Nanobody variants against a Hoeflea SpoVT-AbrB domain-containing protein

The target is a SpoVT-AbrB domain-containing protein from an unclassified Hoeflea.

Target sequence: MRIEDISKAVPFSERRAALNTMRRRIVEEPLRLVLGKGSGEIEVVLSDQAMARIKREAANHLGEAITEIDASLAALGVEL

Starting nanobody, numbered sequentially along the chain: EVQLVESGGGLVQPGGSLRLSCAASGSISGVVLMAWYRQAPGKGRELVAGIYSFGGTFYADSVKGRFTISRDNAKNTLYLQMNSLRPEDTAVYYCAFFLKDPDRGGLIRYWGQGTLVTVSS

Predicted starting complex, target first:
């Protein structure tokens, strides 16, 4: 990998870190489902089972985004 | 602003091993990449291995499978484990830390002073 190729991977690594943080927080923290914003905001209350399913699907989606980034990093020669 | 000190170089026979260390001090928040370079006599400085802050690594083809880069975040120390050393690995080894330049959006690179590795019978 050349020096200029090193800098090409930096944006991918930063986005990967942000997505991974979001994926960890979705699993570890309470999720609120909200419609609208401000004074018109309504919280949608679902069962614990339904919320767990939504969290799982969101985490899977973030995992797929990370996989695409890892493929781009691998093309630059950066492996985990 | 960042000071890097390499250690662990020396004389070793072909097939031997060495472990290089690079201790970092100063303003190291914002480091995005840590790397090892080497410079053989009469040649330019070449990239050997690197590790990004997220943990991704890369290696020059000439060292892949023989060298391992690693980091101890608690000690702000970068390592290079060099196994199956060959005479062509003889060089001064430098560590480099790359930080984001908050003002210009590019990278600022800091160098250590280097540590000599000699592989010879």

All structures and binding effects described here are computed, and none has been measured.

The first variant is F58W+L107D. In the starting binder, F58 of CDR2 rests against target M1, I6 and V78, and L107 of CDR3 against target V10. Predicted affinity falls, so the parent sequence, the best design so far, is unchanged. No reliable binding geometry emerges. Extra bulk or a charge beside a valine could be responsible.

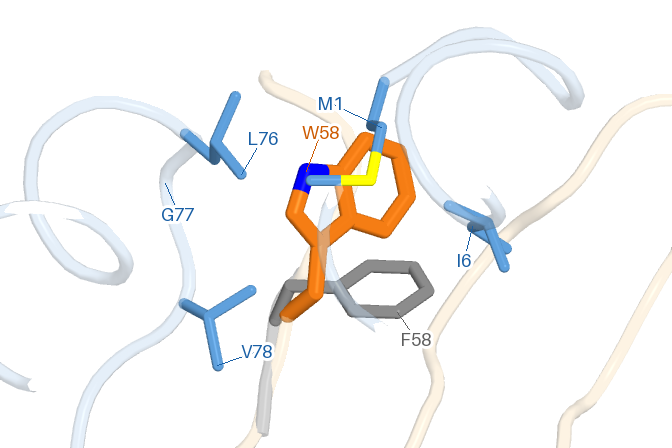
F58W near target M1, I6 and V78, with the old side chain gray, the new one orange and target residues blue. Only one of the repeated predictions is pictured each time, with dashes for its possible hydrogen bonds; some don't hold up in repeat predictions, and the text doesn't count them.

F58K replaces the same phenylalanine alone, removing the ring that lies on target M1, I6 and V78. Predicted affinity rises sharply, and K58 enters the parent sequence. The lysine forms a salt bridge with target E4, hydrogen-bonds to the L76 backbone and touches I6, G77 and V78. Binder V32 and L33 also gain contact with target V10, and binder Y37 with the target E4 backbone. Lysine probably suits this site because its hydrocarbon stem preserves packing while its amine reaches polar partners.

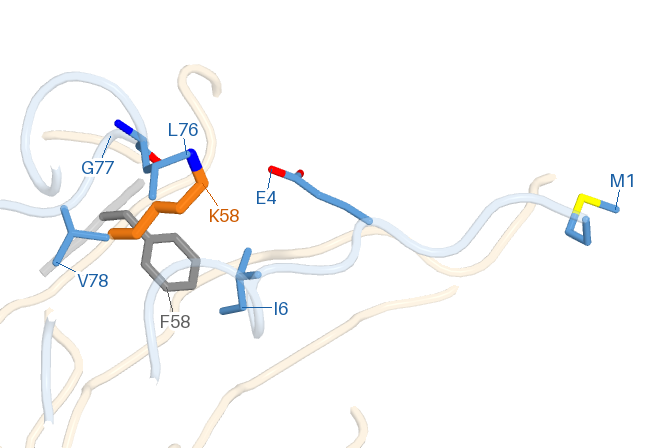
F58K among target E4, I6, L76, G77 and V78.

In F54Y+G56W, binder F54 starts out surrounded by target S13, R16, L73, V78 and L80, while G56 only grazes target V78, E79 and L80. The variant is a much poorer predicted binder and cannot be placed with confidence. Both replacements add bulk, so crowding is plausible at either position.

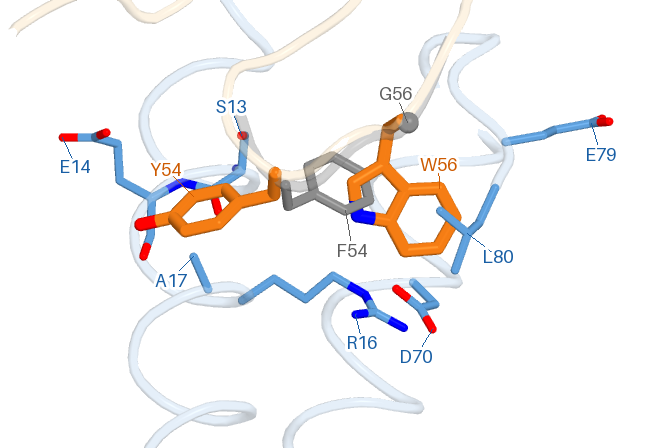
F54Y+G56W overlaid on the earlier pose, near target S13, R16, E79 and L80.

Y52L+G55A also alters CDR2. Binder Y52 hydrogen-bonds to the target I6 backbone and contacts I6, A9, V10, S13 and V78, while G55 brushes target L80. Predicted affinity is lower. Leucine keeps most of the packing but loses I6, and A55 meets target S13. Contacts elsewhere shift both ways, including a new salt bridge from binder K64 to target E79. The lost tyrosine hydrogen bond may outweigh the gains.

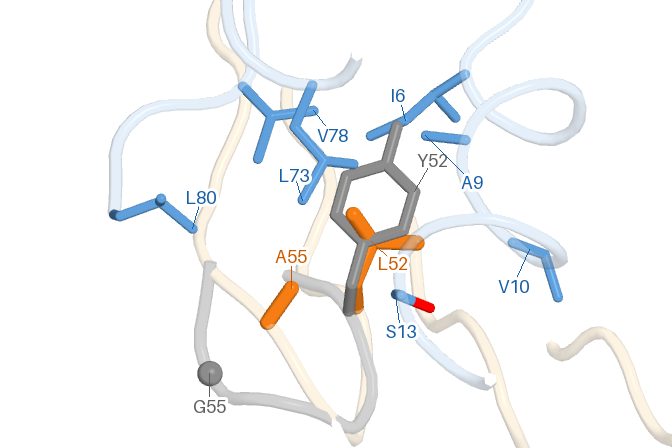
Y52L+G55A with target I6, A9, V10, S13 and L80.

K58F+D103R changes the lysine that bonds to target E4 and L76, along with a CDR3 aspartate that has no stable target contact. The pair is predicted to be harmful. F58 returns to target M1, I6 and V78 without the polar bonds. Since this undoes F58K, position 58 is the likely cause.

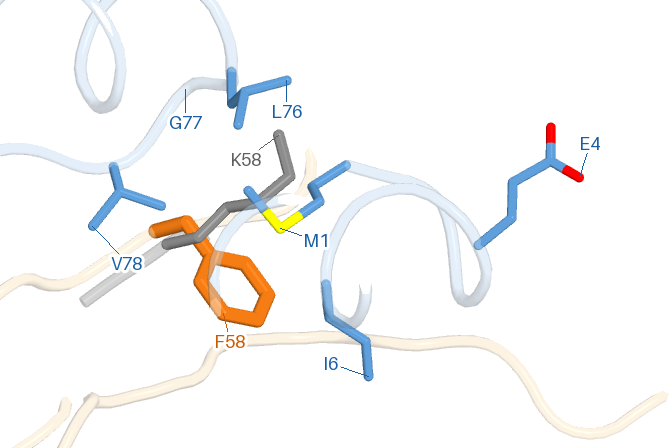
K58F beside target M1, E4, I6 and L76.

G56Y replaces only the binder glycine that skims target V78, E79 and L80. Predicted affinity drops steeply, and the complex has no dependable structure. A ring here is thus damaging by itself, so G56W may have been enough to explain the F54Y+G56W result.

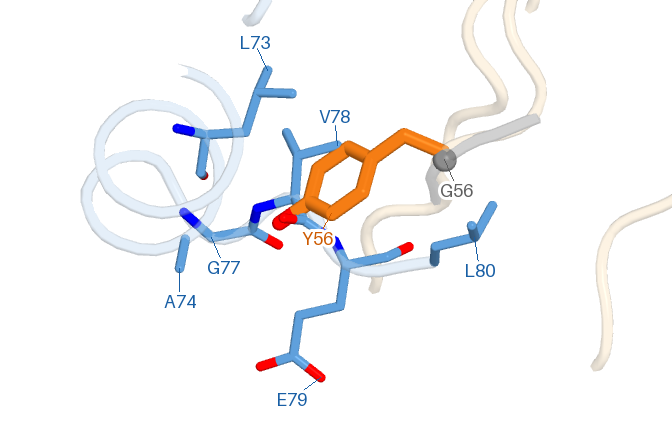
G56Y overlaid on the earlier pose, near target V78, E79 and L80.

G56N puts a smaller, polar side chain beside the same target residues. This too is a far poorer predicted binder with an uncertain placement. The site may lack room for a side chain, or the loop may need a backbone shape that glycine adopts most easily.

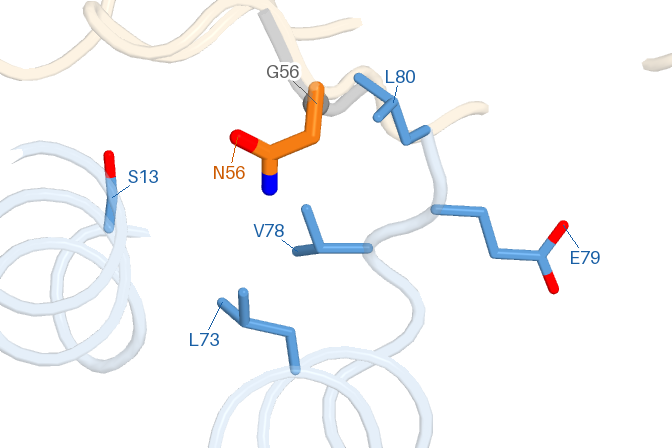
G56N overlaid on the earlier pose, near target S13, V78, E79 and L80.

L99F+I108P changes two CDR3 residues, neither in steady contact with the target. Predicted affinity is higher, and both replacements join the parent sequence. P108 now lies against target I3, while F99 still has no stable partner. Binder Y37 moves its hydrogen bond from the backbone of target E4 to that of I3, and binder S53 gains one to target E14. Proline may stiffen the loop in a useful shape, but its effect cannot be separated from that of F99.

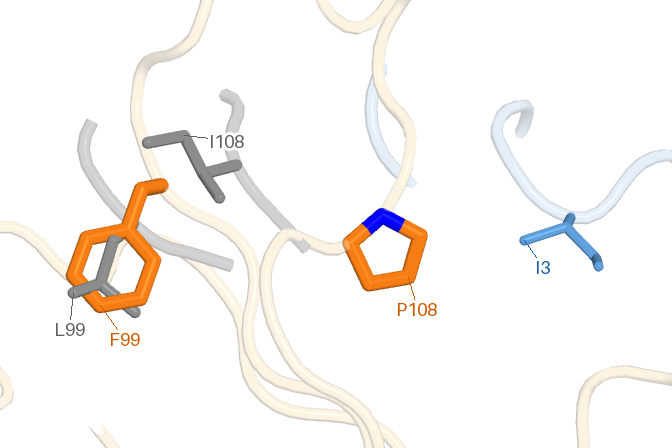
L99F+I108P near target I3, with the old binder overlaid on the new pose.

Next comes S53R+F98Y. Binder S53 hydrogen-bonds to target E14, and F98 touches target I6. Predicted affinity falls. R53 makes a salt bridge with E14, and Y98 keeps I6 while adding target S7, so the contacts do not explain the loss.

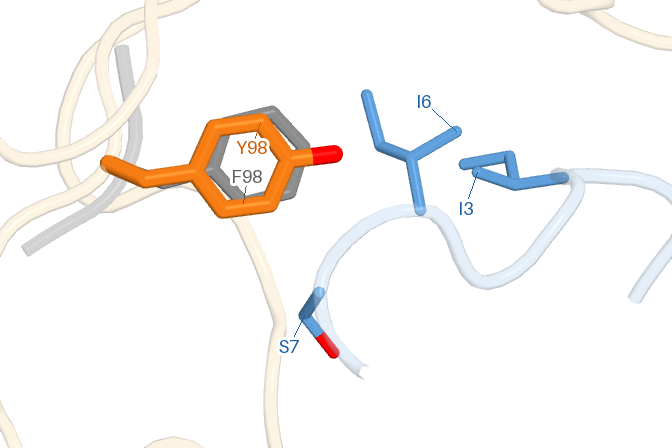
F98Y beside target I3, I6 and S7.

Y52L+T57K alters two binder residues that hold the target backbone, Y52 at I6 and T57 at E79. The latter bonds through both its main chain and its side chain. The result is a poorer predicted binder. L52 again loses I6, and K57 retains only the main-chain bond to E79. Both missing hydroxyls may matter, though some CDR3 contacts also disappear.

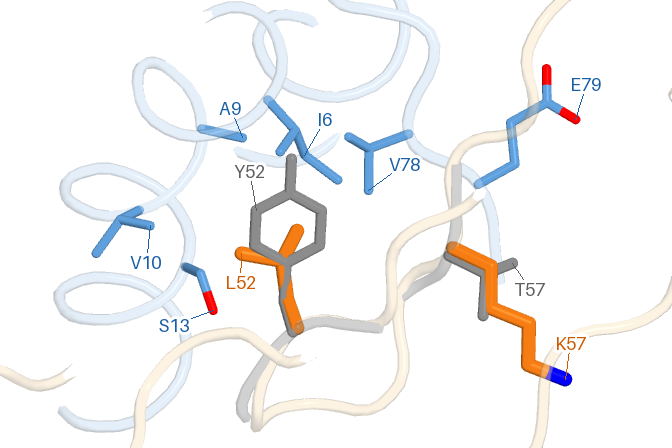
Y52L+T57K with target I6, V10, V78 and E79.

G56R+L107Q replaces the glycine beside target V78, E79 and L80, and a leucine that now rests on target I3 and E4. Predicted affinity is much lower, and no trustworthy arrangement is found. The earlier replacements of G56 suggest that arginine alone could account for this.

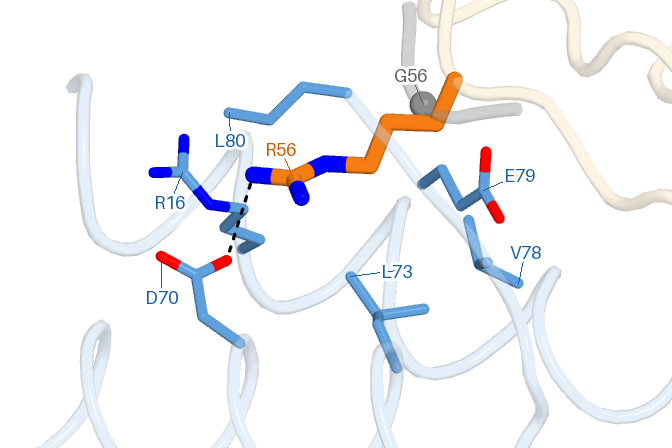
G56R near target R16, D70, V78, E79 and L80.

F54S+K58L removes the ring nestled among target S13, R16, L73, V78 and L80. It also removes the lysine, which in the current parent sequence touches target M1 and G77 and bonds to the L76 backbone, without the E4 salt bridge. Together they are predicted to be harmful. S54 reaches only target S13, with a hydrogen bond, and L58 touches target I6 and G77 but loses L76. Lost hydrophobic packing and the missing amine may both contribute.

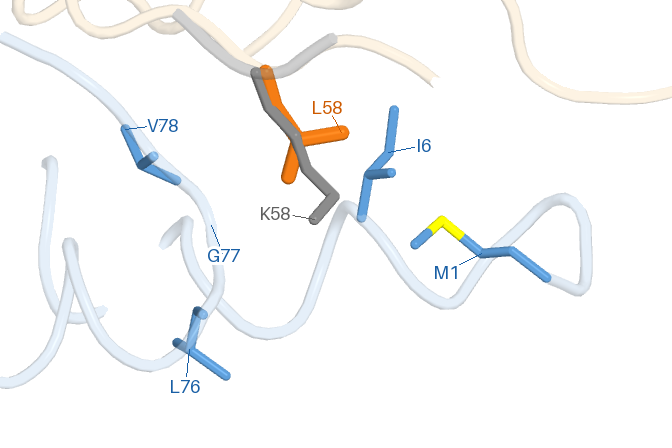
K58L among target M1, I6, L76 and G77.

In L33Y+T57P, the CDR1 leucine being replaced sits on target I6 and V10, and the threonine bonds to the target E79 backbone. Predicted affinity falls heavily, leaving no credible pose to inspect. Proline lacks both a backbone NH and a hydroxyl, so it probably disrupts the E79 pairing, and tyrosine may crowd the target helix.

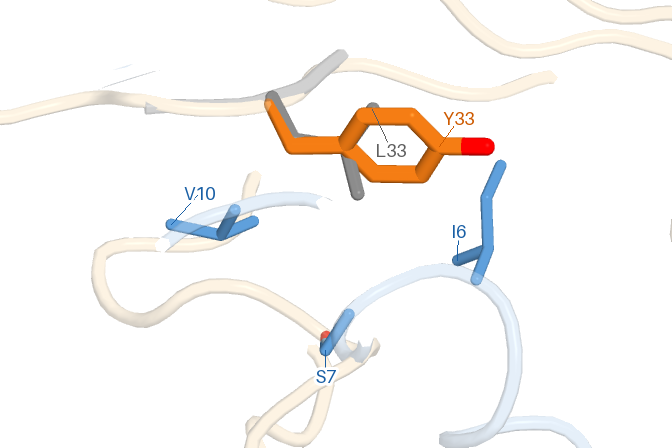
L33Y overlaid on the earlier pose, beside target I6, S7 and V10.

G56M+L107T revisits the glycine bordering target V78 to L80 and the leucine on target I3 and E4. It is predicted to be very harmful. M56 contacts target S13, R16, V78 and L80, but T107 has no lasting contact, and binder S53 loses target E14. Fitting methionine in may distort the interface, which would agree with the other G56 variants.

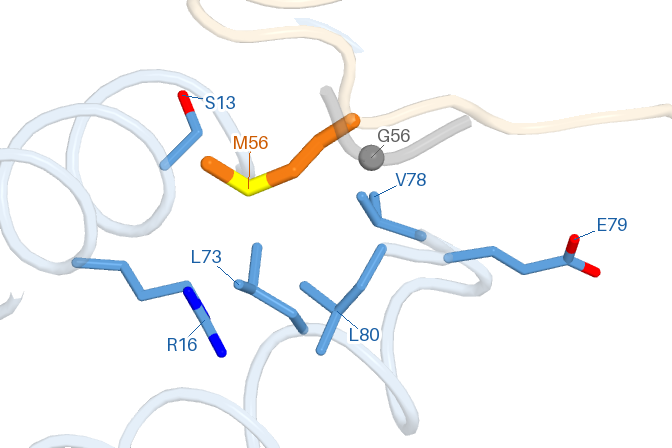
G56M among target S13, R16, V78 and L80.

F54W enlarges the binder ring that contacts target S13, R16, L73, V78 and L80. Predicted affinity is far lower. Tryptophan adds a hydrogen bond to S13 but loses V78, and binder T57 loses its side-chain bond to the target E79 backbone. The larger ring probably displaces the adjoining target loop.

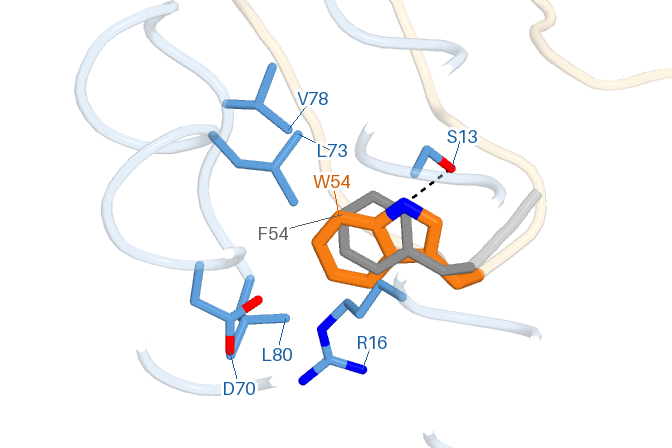
F54W among target S13, R16, L73, V78 and L80.

L33I+G106L changes the leucine on target I6 and V10 and a CDR3 glycine whose backbone bonds to target S7. This is a much poorer predicted binder. I33 keeps both partners, whereas L106 loses S7 and neighboring binder L107 leaves target I3 and E4. That points to a disturbed CDR3, although a cost from isoleucine cannot be excluded.

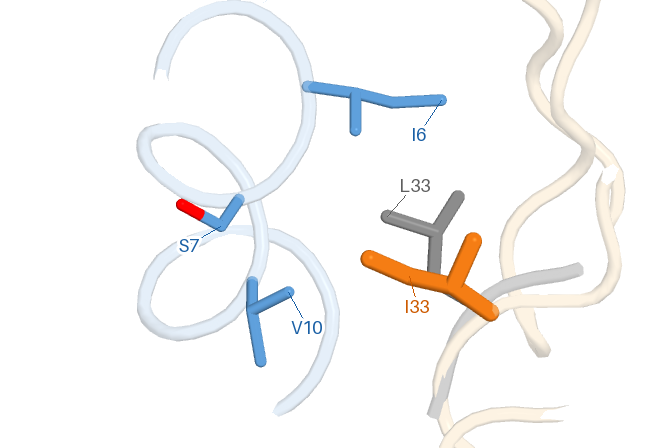
L33I beside target I6, S7 and V10.

T57I+P108Y replaces the threonine bonded to target E79 and the proline on target I3. Predicted affinity falls by a wide margin. I57 keeps only the main-chain bond, Y108 makes no steady contact, and binder Y37 and S53 lose their hydrogen bonds to the target. The missing hydroxyl, a looser CDR3 or both could be the reason.

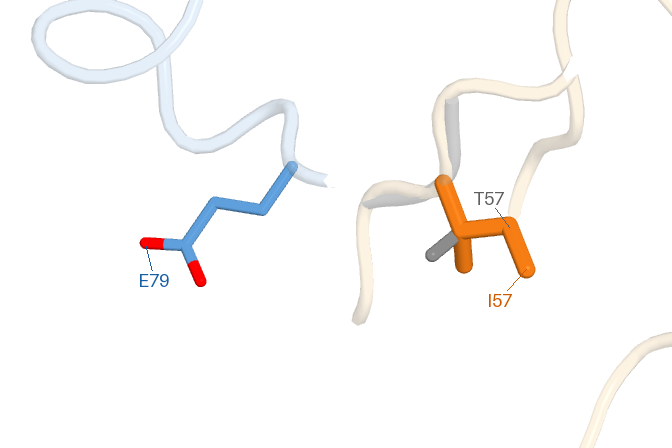
T57I beside target E79.

The best design overall is F58K+L99F+I108P, a far better predicted binder than the start, with a confidently modelled interface.

Final sequence: EVQLVESGGGLVQPGGSLRLSCAASGSISGVVLMAWYRQAPGKGRELVAGIYSFGGTKYADSVKGRFTISRDNAKNTLYLQMNSLRPEDTAVYYCAFFFKDPDRGGLPRYWGQGTLVTVSS

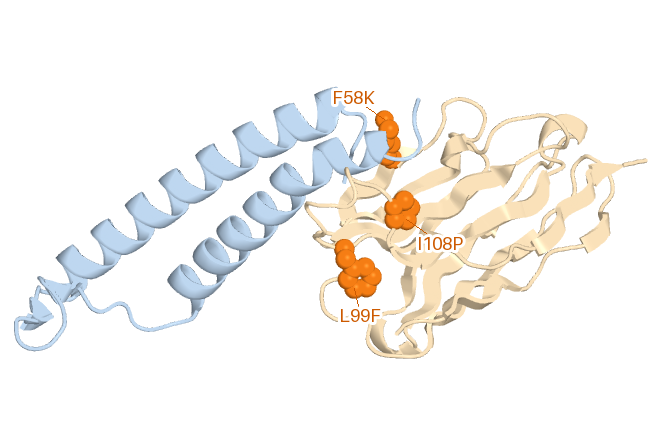
The final complex, with the target pale blue, the binder pale orange and side chains that differ from the start as orange spheres.

The predictions favor a binder that covers the target's N-terminal stretch from M1 to R16 while holding its C-terminal residues from L73 to L80. CDR2 spans both. It does best with tyrosine at 52 bonding to the target I6 backbone, serine at 53 reaching target E14, phenylalanine at 54 fitting between the two segments, and threonine at 57 pairing with the target E79 backbone. Lysine at 58, which combines packing with a bond to the target L76 backbone, gives the only predicted gain traced to a single replacement. Outside CDR2, nonpolar binder L33 and F98 cover target I6, G106 bonds to target S7, and Y37, L107 and P108 gather around target I3, with P108 tested only alongside F99 when it was introduced.

The clearest things to avoid are any replacement of binder G56 and tryptophan at 54. Paired replacements also argue, less directly, against shrinking F54, removing the hydroxyls at 52 and 57, or disturbing G106 through P108. An added contact or salt bridge does not by itself ensure higher predicted affinity, and the favored designs keep a close fit together with their hydrogen bonds to the target backbone.